Student: A phenylalanine on one strand of this site touches all three CDRs of the starting nanobody. The target is an outer membrane protein from an unclassified Dhillonvirus, possibly just one domain.

Its sequence is: MSNYGYAIYDEHGRDVTGLLTPVFFLDKFTQPSGSKTYHNRPPGKSLKAGYVGTHTWNGTSWGAPSISVSDNTVSWSGFNAGESRFIYTYWG

The starting nanobody is: QVQLVESGGGLVQAGGSLRLSCAASGNLYDYYFMGWYRQTPGSQRELVATIVMSRKYGAGNTNYVDSVKGRFTISGDNAKNTVYLQMSSLKPEDTAVYYCNLWQMSYRGPEMYDYWGQGTQVTVSS

Backbone model:
Amino acid sequence: MSNYGYAIYDEHGRDVTGLLTPVFFLDKFTQPSGSKTYHNRPPGKSLKAGYVGTHTWNGTSWGAPSISVSDNTVSWSGFNAGESRFIYTYWG
Amino acid sequence: QVQLVESGGGLVQAGGSLRLSCAASGNLYDYYFMGWYRQTPGSQRELVATIVMSRKYGAGNTNYVDSVKGRFTISGDNAKNTVYLQMSSLKPEDTAVYYCNLWQMSYRGPEMYDYWGQGTQVTVSS
Repeated sequence: MSNYGYAIYDEHGRDVTGLLTPVFFLDKFTQPSGSKTYHNRPPGKSLKAGYVGTHTWNGTSWGAPSISVSDNTVSWSGFNAGESRFIYTYWG
Repeated sequence: QVQLVESGGGLVQAGGSLRLSCAASGNLYDYYFMGWYRQTPGSQRELVATIVMSRKYGAGNTNYVDSVKGRFTISGDNAKNTVYLQMSSLKPEDTAVYYCNLWQMSYRGPEMYDYWGQGTQVTVSS
């Protein structure tokens, strides 16, 4: 059977499973590429992004997106998205 | 542990409407995603709509697959931990089993994050 599971990654592809606490989510995106600009950023917060993806035994993700977060805009591409794989955003 | 119970499916004529409901219970965090997926025999489940849920702030942003934009509306009642899918202008290609999904982020691992309902059949006749 498959040795793959799912893990939570930051925008740089680092495995943050168990390190990221529940947060005020902004969006869940399930398309392979896209972009969104956010408004009304709370004081002292910045836009954060990451993804839920598939990992191997060594924690390497499959189909990882390229994610760019600049100011209040997230952009991503190249994501092997699916029902249990998605891009997430939040104020952090 | 989270449980999801869908309801509201059935048979409807093309052009008609249905409203699906999904009630969540159990150990819910302050923020979570809910949504609806659908599946026809022989195919993988596909996204229909998602919504951000907050026990503090009510329902947040929604997202839809292009094929249902303008026809389906997802909404939430955060006091009841329940989401609805209002389906209008139904077409025969909307015929599928509709599944409720809940995802919440925890520091413990992804398998504890992803919950699915039993599914409710929607059949749209011409």

Tutor: That residue is target Phe25, numbering each chain sequentially rather than by an antibody scheme. All structures and outcomes here are computed, with no experimental confirmation. Each trial edits the parent sequence, the best design so far, and only improvements carry forward.

Student: Does V52R/E111M give the binder better affinity than the parent sequence has?

Tutor: No, far poorer predicted affinity. Binder Val52 in CDR2 rests on target Phe25, while CDR3's Glu111 has no steady contact. Arginine may be too bulky there, but the variant cannot be placed reliably, and neither edit is isolated.

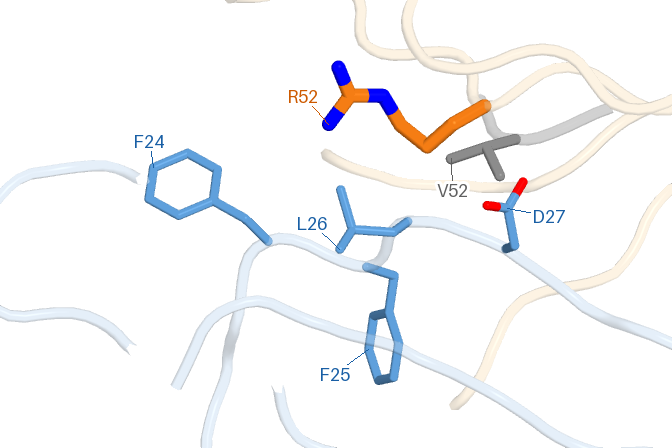
V52R, with the old side chain gray, the new one orange, and target Phe24 through Asp27 blue. Throughout, dashed lines are the polar contacts of just the one model drawn; a bond that most other predictions lack is treated as absent in the text.

Student: Does F33Y make a better or a worse binder?

Tutor: A far worse one, by prediction. Binder Phe33 in CDR1 nestles among target Phe25, Asp27, Lys28, Phe86 and Tyr88. Tyrosine leaves the binding arrangement uncertain, suggesting this pocket cannot accommodate an added hydroxyl.

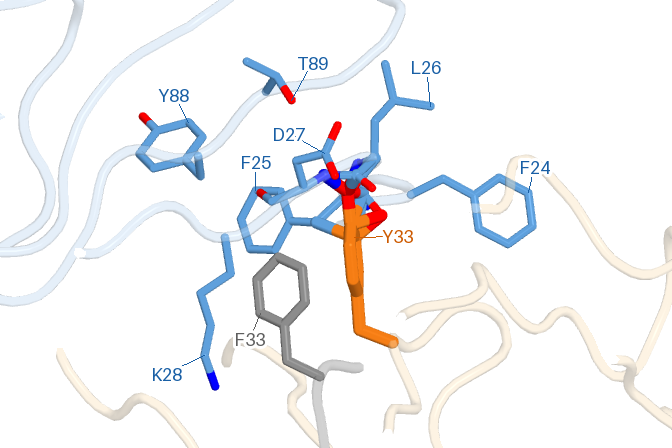
F33Y beside target Phe25, Asp27, Lys28 and Tyr88.

Student: Would you expect F33M to help engage the target?

Tutor: No, it should hinder engagement. Methionine is hydrophobic, but no dependable contacts replace the ring's. The target's aromatic cluster probably prefers a flat, rigid partner.

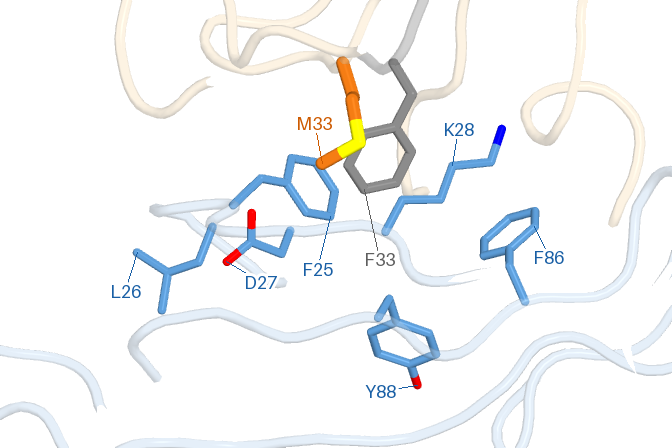
F33M among target Phe25, Phe86 and Tyr88.

Student: Does T50I/N101Y improve affinity?

Tutor: No, modelled affinity is much poorer. Binder Thr50 in CDR2 lies against target Lys28, which CDR3's Asn101 just grazes. Enlarging both small polar residues may crowd the lysine, though the new geometry is unresolved.

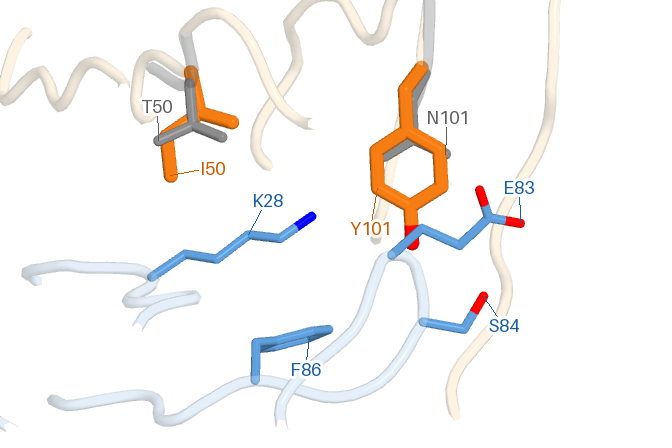
T50I/N101Y laid onto the parent's pose, near target Lys28, Glu83 and Phe86.

Student: Is the binder better or worse with F33L/P110S?

Tutor: Predicted to be far worse. The binder gives up its Phe33 ring and CDR3's Pro110, which touches target Thr17, and finds no clear placement. Either loss could be responsible.

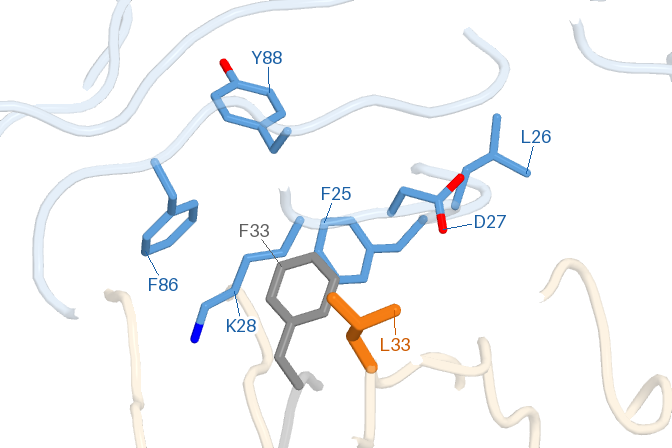
F33L beside target Phe25, Lys28 and Tyr88.

Student: Should Y107M help engagement?

Tutor: No, it is expected to hinder it. Binder Tyr107 in CDR3 only brushes target Gly18, and methionine's contacts are uncertain, so contacts don't explain the drop.

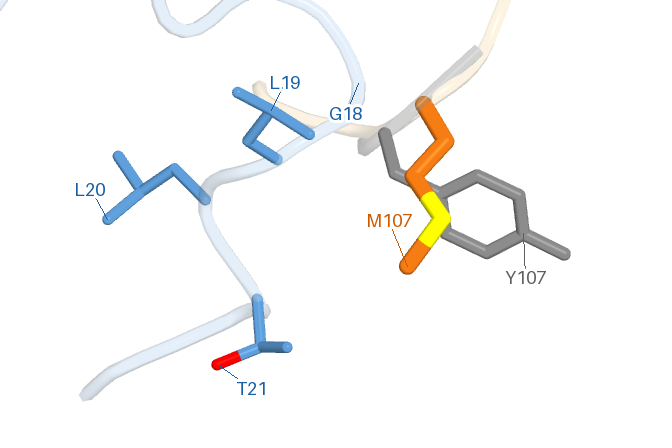
Y107M near target Gly18 through Thr21.

Student: Does Y107P bring better affinity?

Tutor: No, far poorer computed affinity, with no trustworthy arrangement. Since tyrosine has little contact to lose, proline may instead restrict the CDR3 backbone unfavorably.

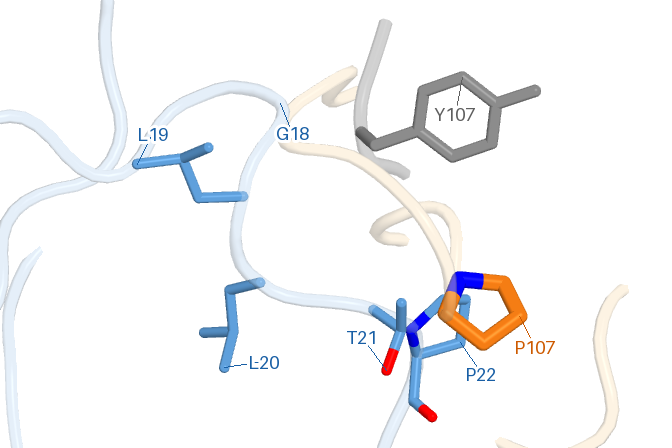
Y107P laid onto the parent's pose, beside target Gly18 through Pro22.

Student: How would you assess M105F, better or worse?

Tutor: A worse binder, as modelled. Binder Met105 in CDR3 fits against target Ile8, Leu20 and Phe25. Phenylalanine matches that greasy chemistry but may be too large; where it would sit is unclear.

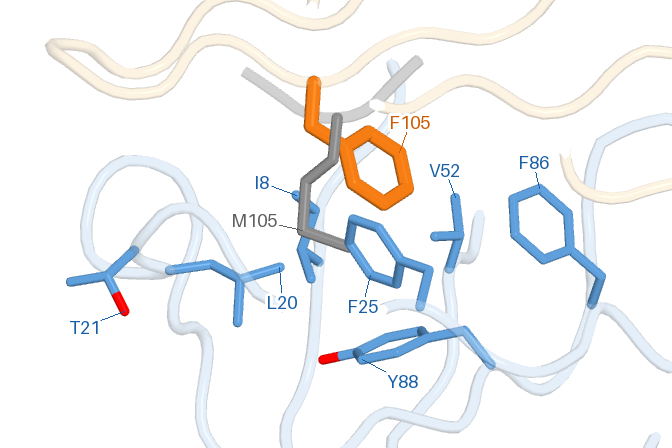
M105F among target Ile8, Leu20 and Phe25.

Student: Would N101I/S106N help the binder engage?

Tutor: No, it should get in the way. In the binder's CDR3, Asn101 skims target Lys28 and Ser106 skims target Leu20. These faint contacts and an unsettled variant structure offer no clear explanation.

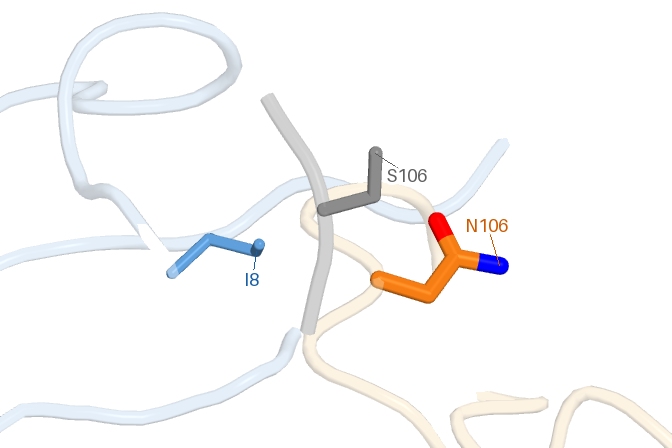
S106N laid onto the parent's pose, with target Ile8.

Student: Does F33L/E111D beat the parent sequence on affinity?

Tutor: No, predicted affinity falls sharply, and the fit becomes uncertain. Binder Glu111 has no lasting contact, and both variants containing F33L fare badly, so suspicion falls on the missing ring, without proof.

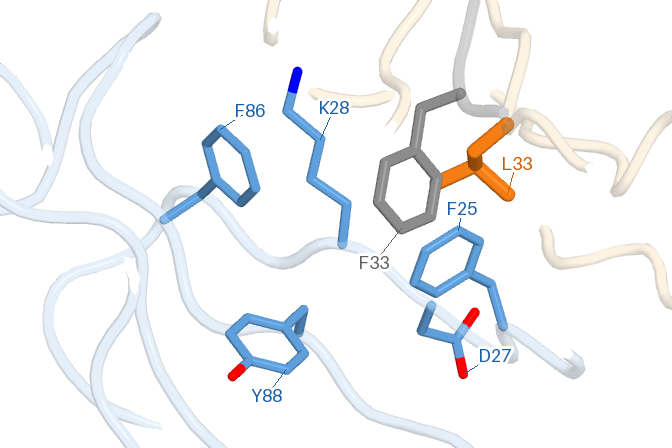
F33L near target Phe25, Asp27 and Phe86.

Student: Does V52I leave the binder better or worse?

Tutor: Far worse, in the prediction. Isoleucine adds just one carbon where valine meets target Phe25, yet no reliable complex emerges. Space there seems tight.

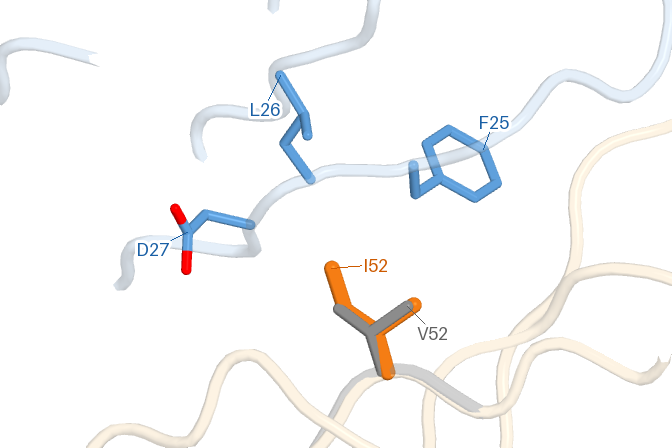
V52I laid onto the parent's pose, beside target Phe25, Leu26 and Asp27.

Student: Would you expect Y31K/R108K to aid engagement?

Tutor: No, it should hinder it. Binder Tyr31 in CDR1 covers target Val23 and Phe24, whereas CDR3's Arg108 has no steady partner. Lysine probably covers that hydrophobic patch poorly, though the edits are inseparable here and their new contacts unknown.

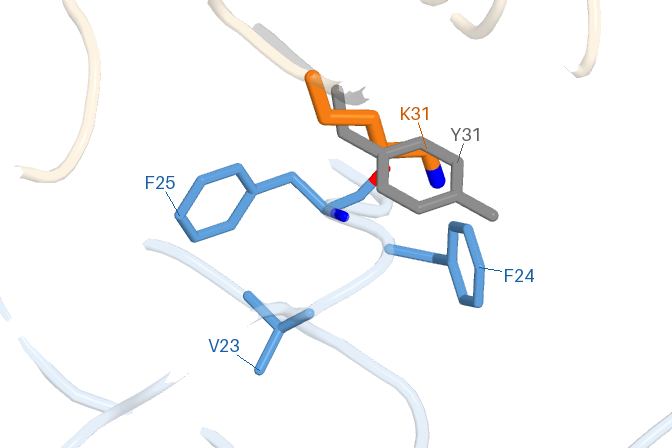
Y31K beside target Val23, Phe24 and Phe25.

Student: Does T50Q raise affinity?

Tutor: No, expected affinity is much poorer. Glutamine stays polar but is longer than the threonine against target Lys28. Its placement is doubtful, but polarity alone appears insufficient, and size may matter.

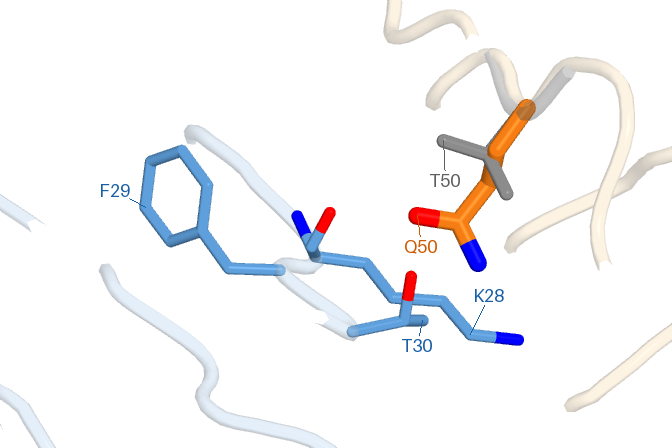
T50Q laid onto the parent's pose, near target Lys28, Phe29 and Thr30.

Student: Is F33P/P110Y a better or a worse binder?

Tutor: A far worse one, as computed, with no convincing fit. Proline probably cannot fill the pocket binder Phe33 occupies, and replacing binder Pro110 beside target Thr17 may also reshape CDR3.

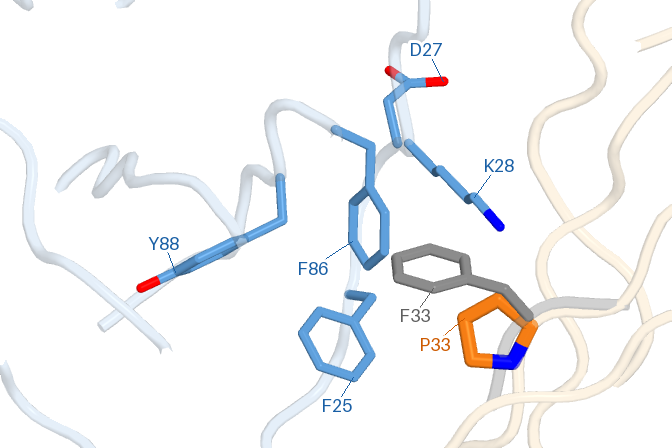
F33P laid onto the parent's pose, among target Phe25, Phe86 and Tyr88.

Student: Would Y107D help engagement?

Tutor: Yes, it should help. Where tyrosine only brushes target Gly18, binder Asp107 rests against target Pro22. No salt bridge appears, so the short side chain may simply suit the loop's shape. Y107D joins the parent sequence.

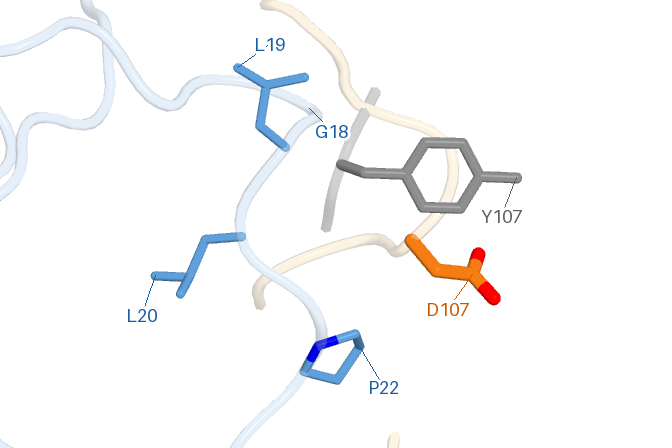
Y107D near target Gly18, Leu20 and Pro22.

Student: Does V52A give better affinity than that parent sequence?

Tutor: Yes, better predicted affinity. Valine presses on target Phe25, while alanine only grazes it and target Leu26. Elsewhere, binder Asn101 gains a hydrogen bond to target Lys28, and binder Asp107 loses its contact with target Pro22. Less bulk may let the binder settle differently, consistent with the isoleucine and arginine results. V52A is kept.

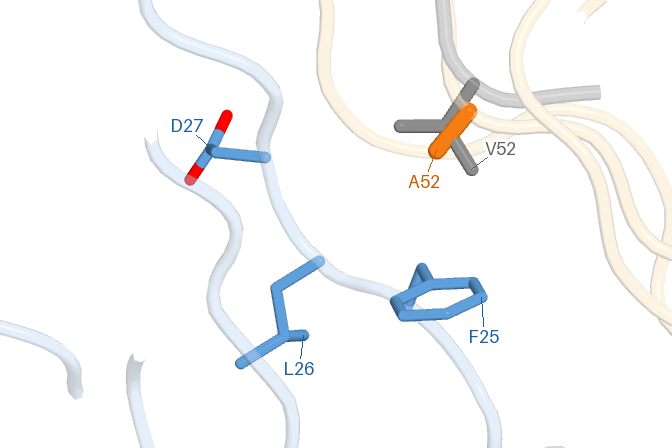
V52A beside target Phe25, Leu26 and Asp27.

Student: Does M105V/D107G make a better or a worse binder?

Tutor: A better binder, by prediction. In the parent sequence, Met105 touches target Ile8, Leu20, Pro22 and Phe25; valine touches target Leu20, Thr21 and Phe25. Binder Gly107, replacing an aspartate without steady contacts, forms a backbone-to-backbone hydrogen bond with target Leu20, and binder Gly109 gains another with target Gly18. Binder Tyr29 now meets target Pro22, while binder Asn61 stops leaning on target Leu26. Smaller residues plausibly let CDR3 lie along the target loop, but neither edit earns the credit alone. Both carry forward.

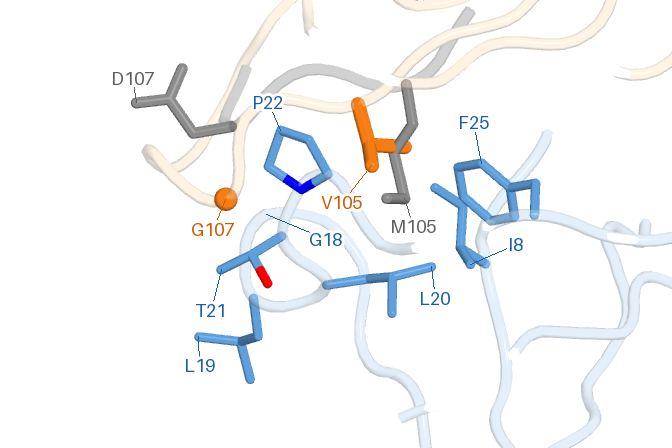
M105V/D107G near target Gly18, Leu20, Thr21 and Phe25.

Student: Which design is best overall?

Tutor: The one carrying V52A/M105V/Y107G relative to the start. It is predicted to bind far better, with a confidently modelled interface.

Its sequence is: QVQLVESGGGLVQAGGSLRLSCAASGNLYDYYFMGWYRQTPGSQRELVATIAMSRKYGAGNTNYVDSVKGRFTISGDNAKNTVYLQMSSLKPEDTAVYYCNLWQVSGRGPEMYDYWGQGTQVTVSS

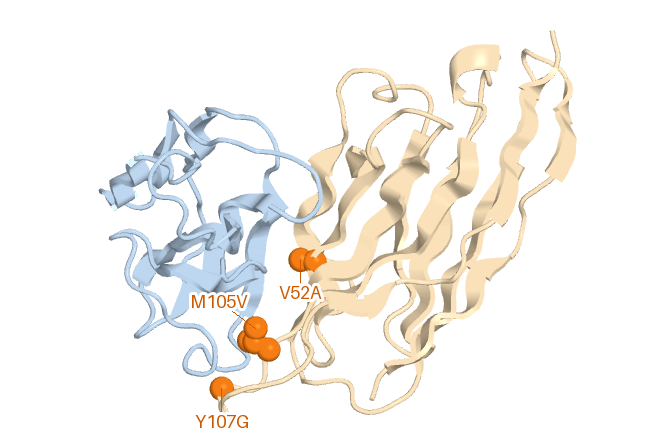
The final complex, with the target pale blue, the binder pale orange, and side chains that differ from the start as orange spheres.

Student: What does this target want from a binder?

Tutor: The predictions favor aromatic cover for its hydrophobic face: binder Phe33 against target Phe25 and Tyr88, binder Trp103 against target Ile8, Phe25 and Phe86, and binder Tyr31 over target Pro22 through Phe24.

The charged residues take polar partners. Target Lys28 hydrogen-bonds with binder Tyr37 and Asn101, target Asp27 does so with binder Asn61 and Asn63, and target Glu83 forms a salt bridge with binder Arg45. No trial tests those framework residues or Trp103, so their roles rest on modelled contacts alone.

Around this core, the predictions favor compact binder residues: threonine at 50, alanine at 52, and valine at 105 together with glycine at 107, where CDR3 pairs with the target's backbone. They argue against replacing Phe33, even with tyrosine, against adding bulk at 50, 52 or 105, and against proline at 107.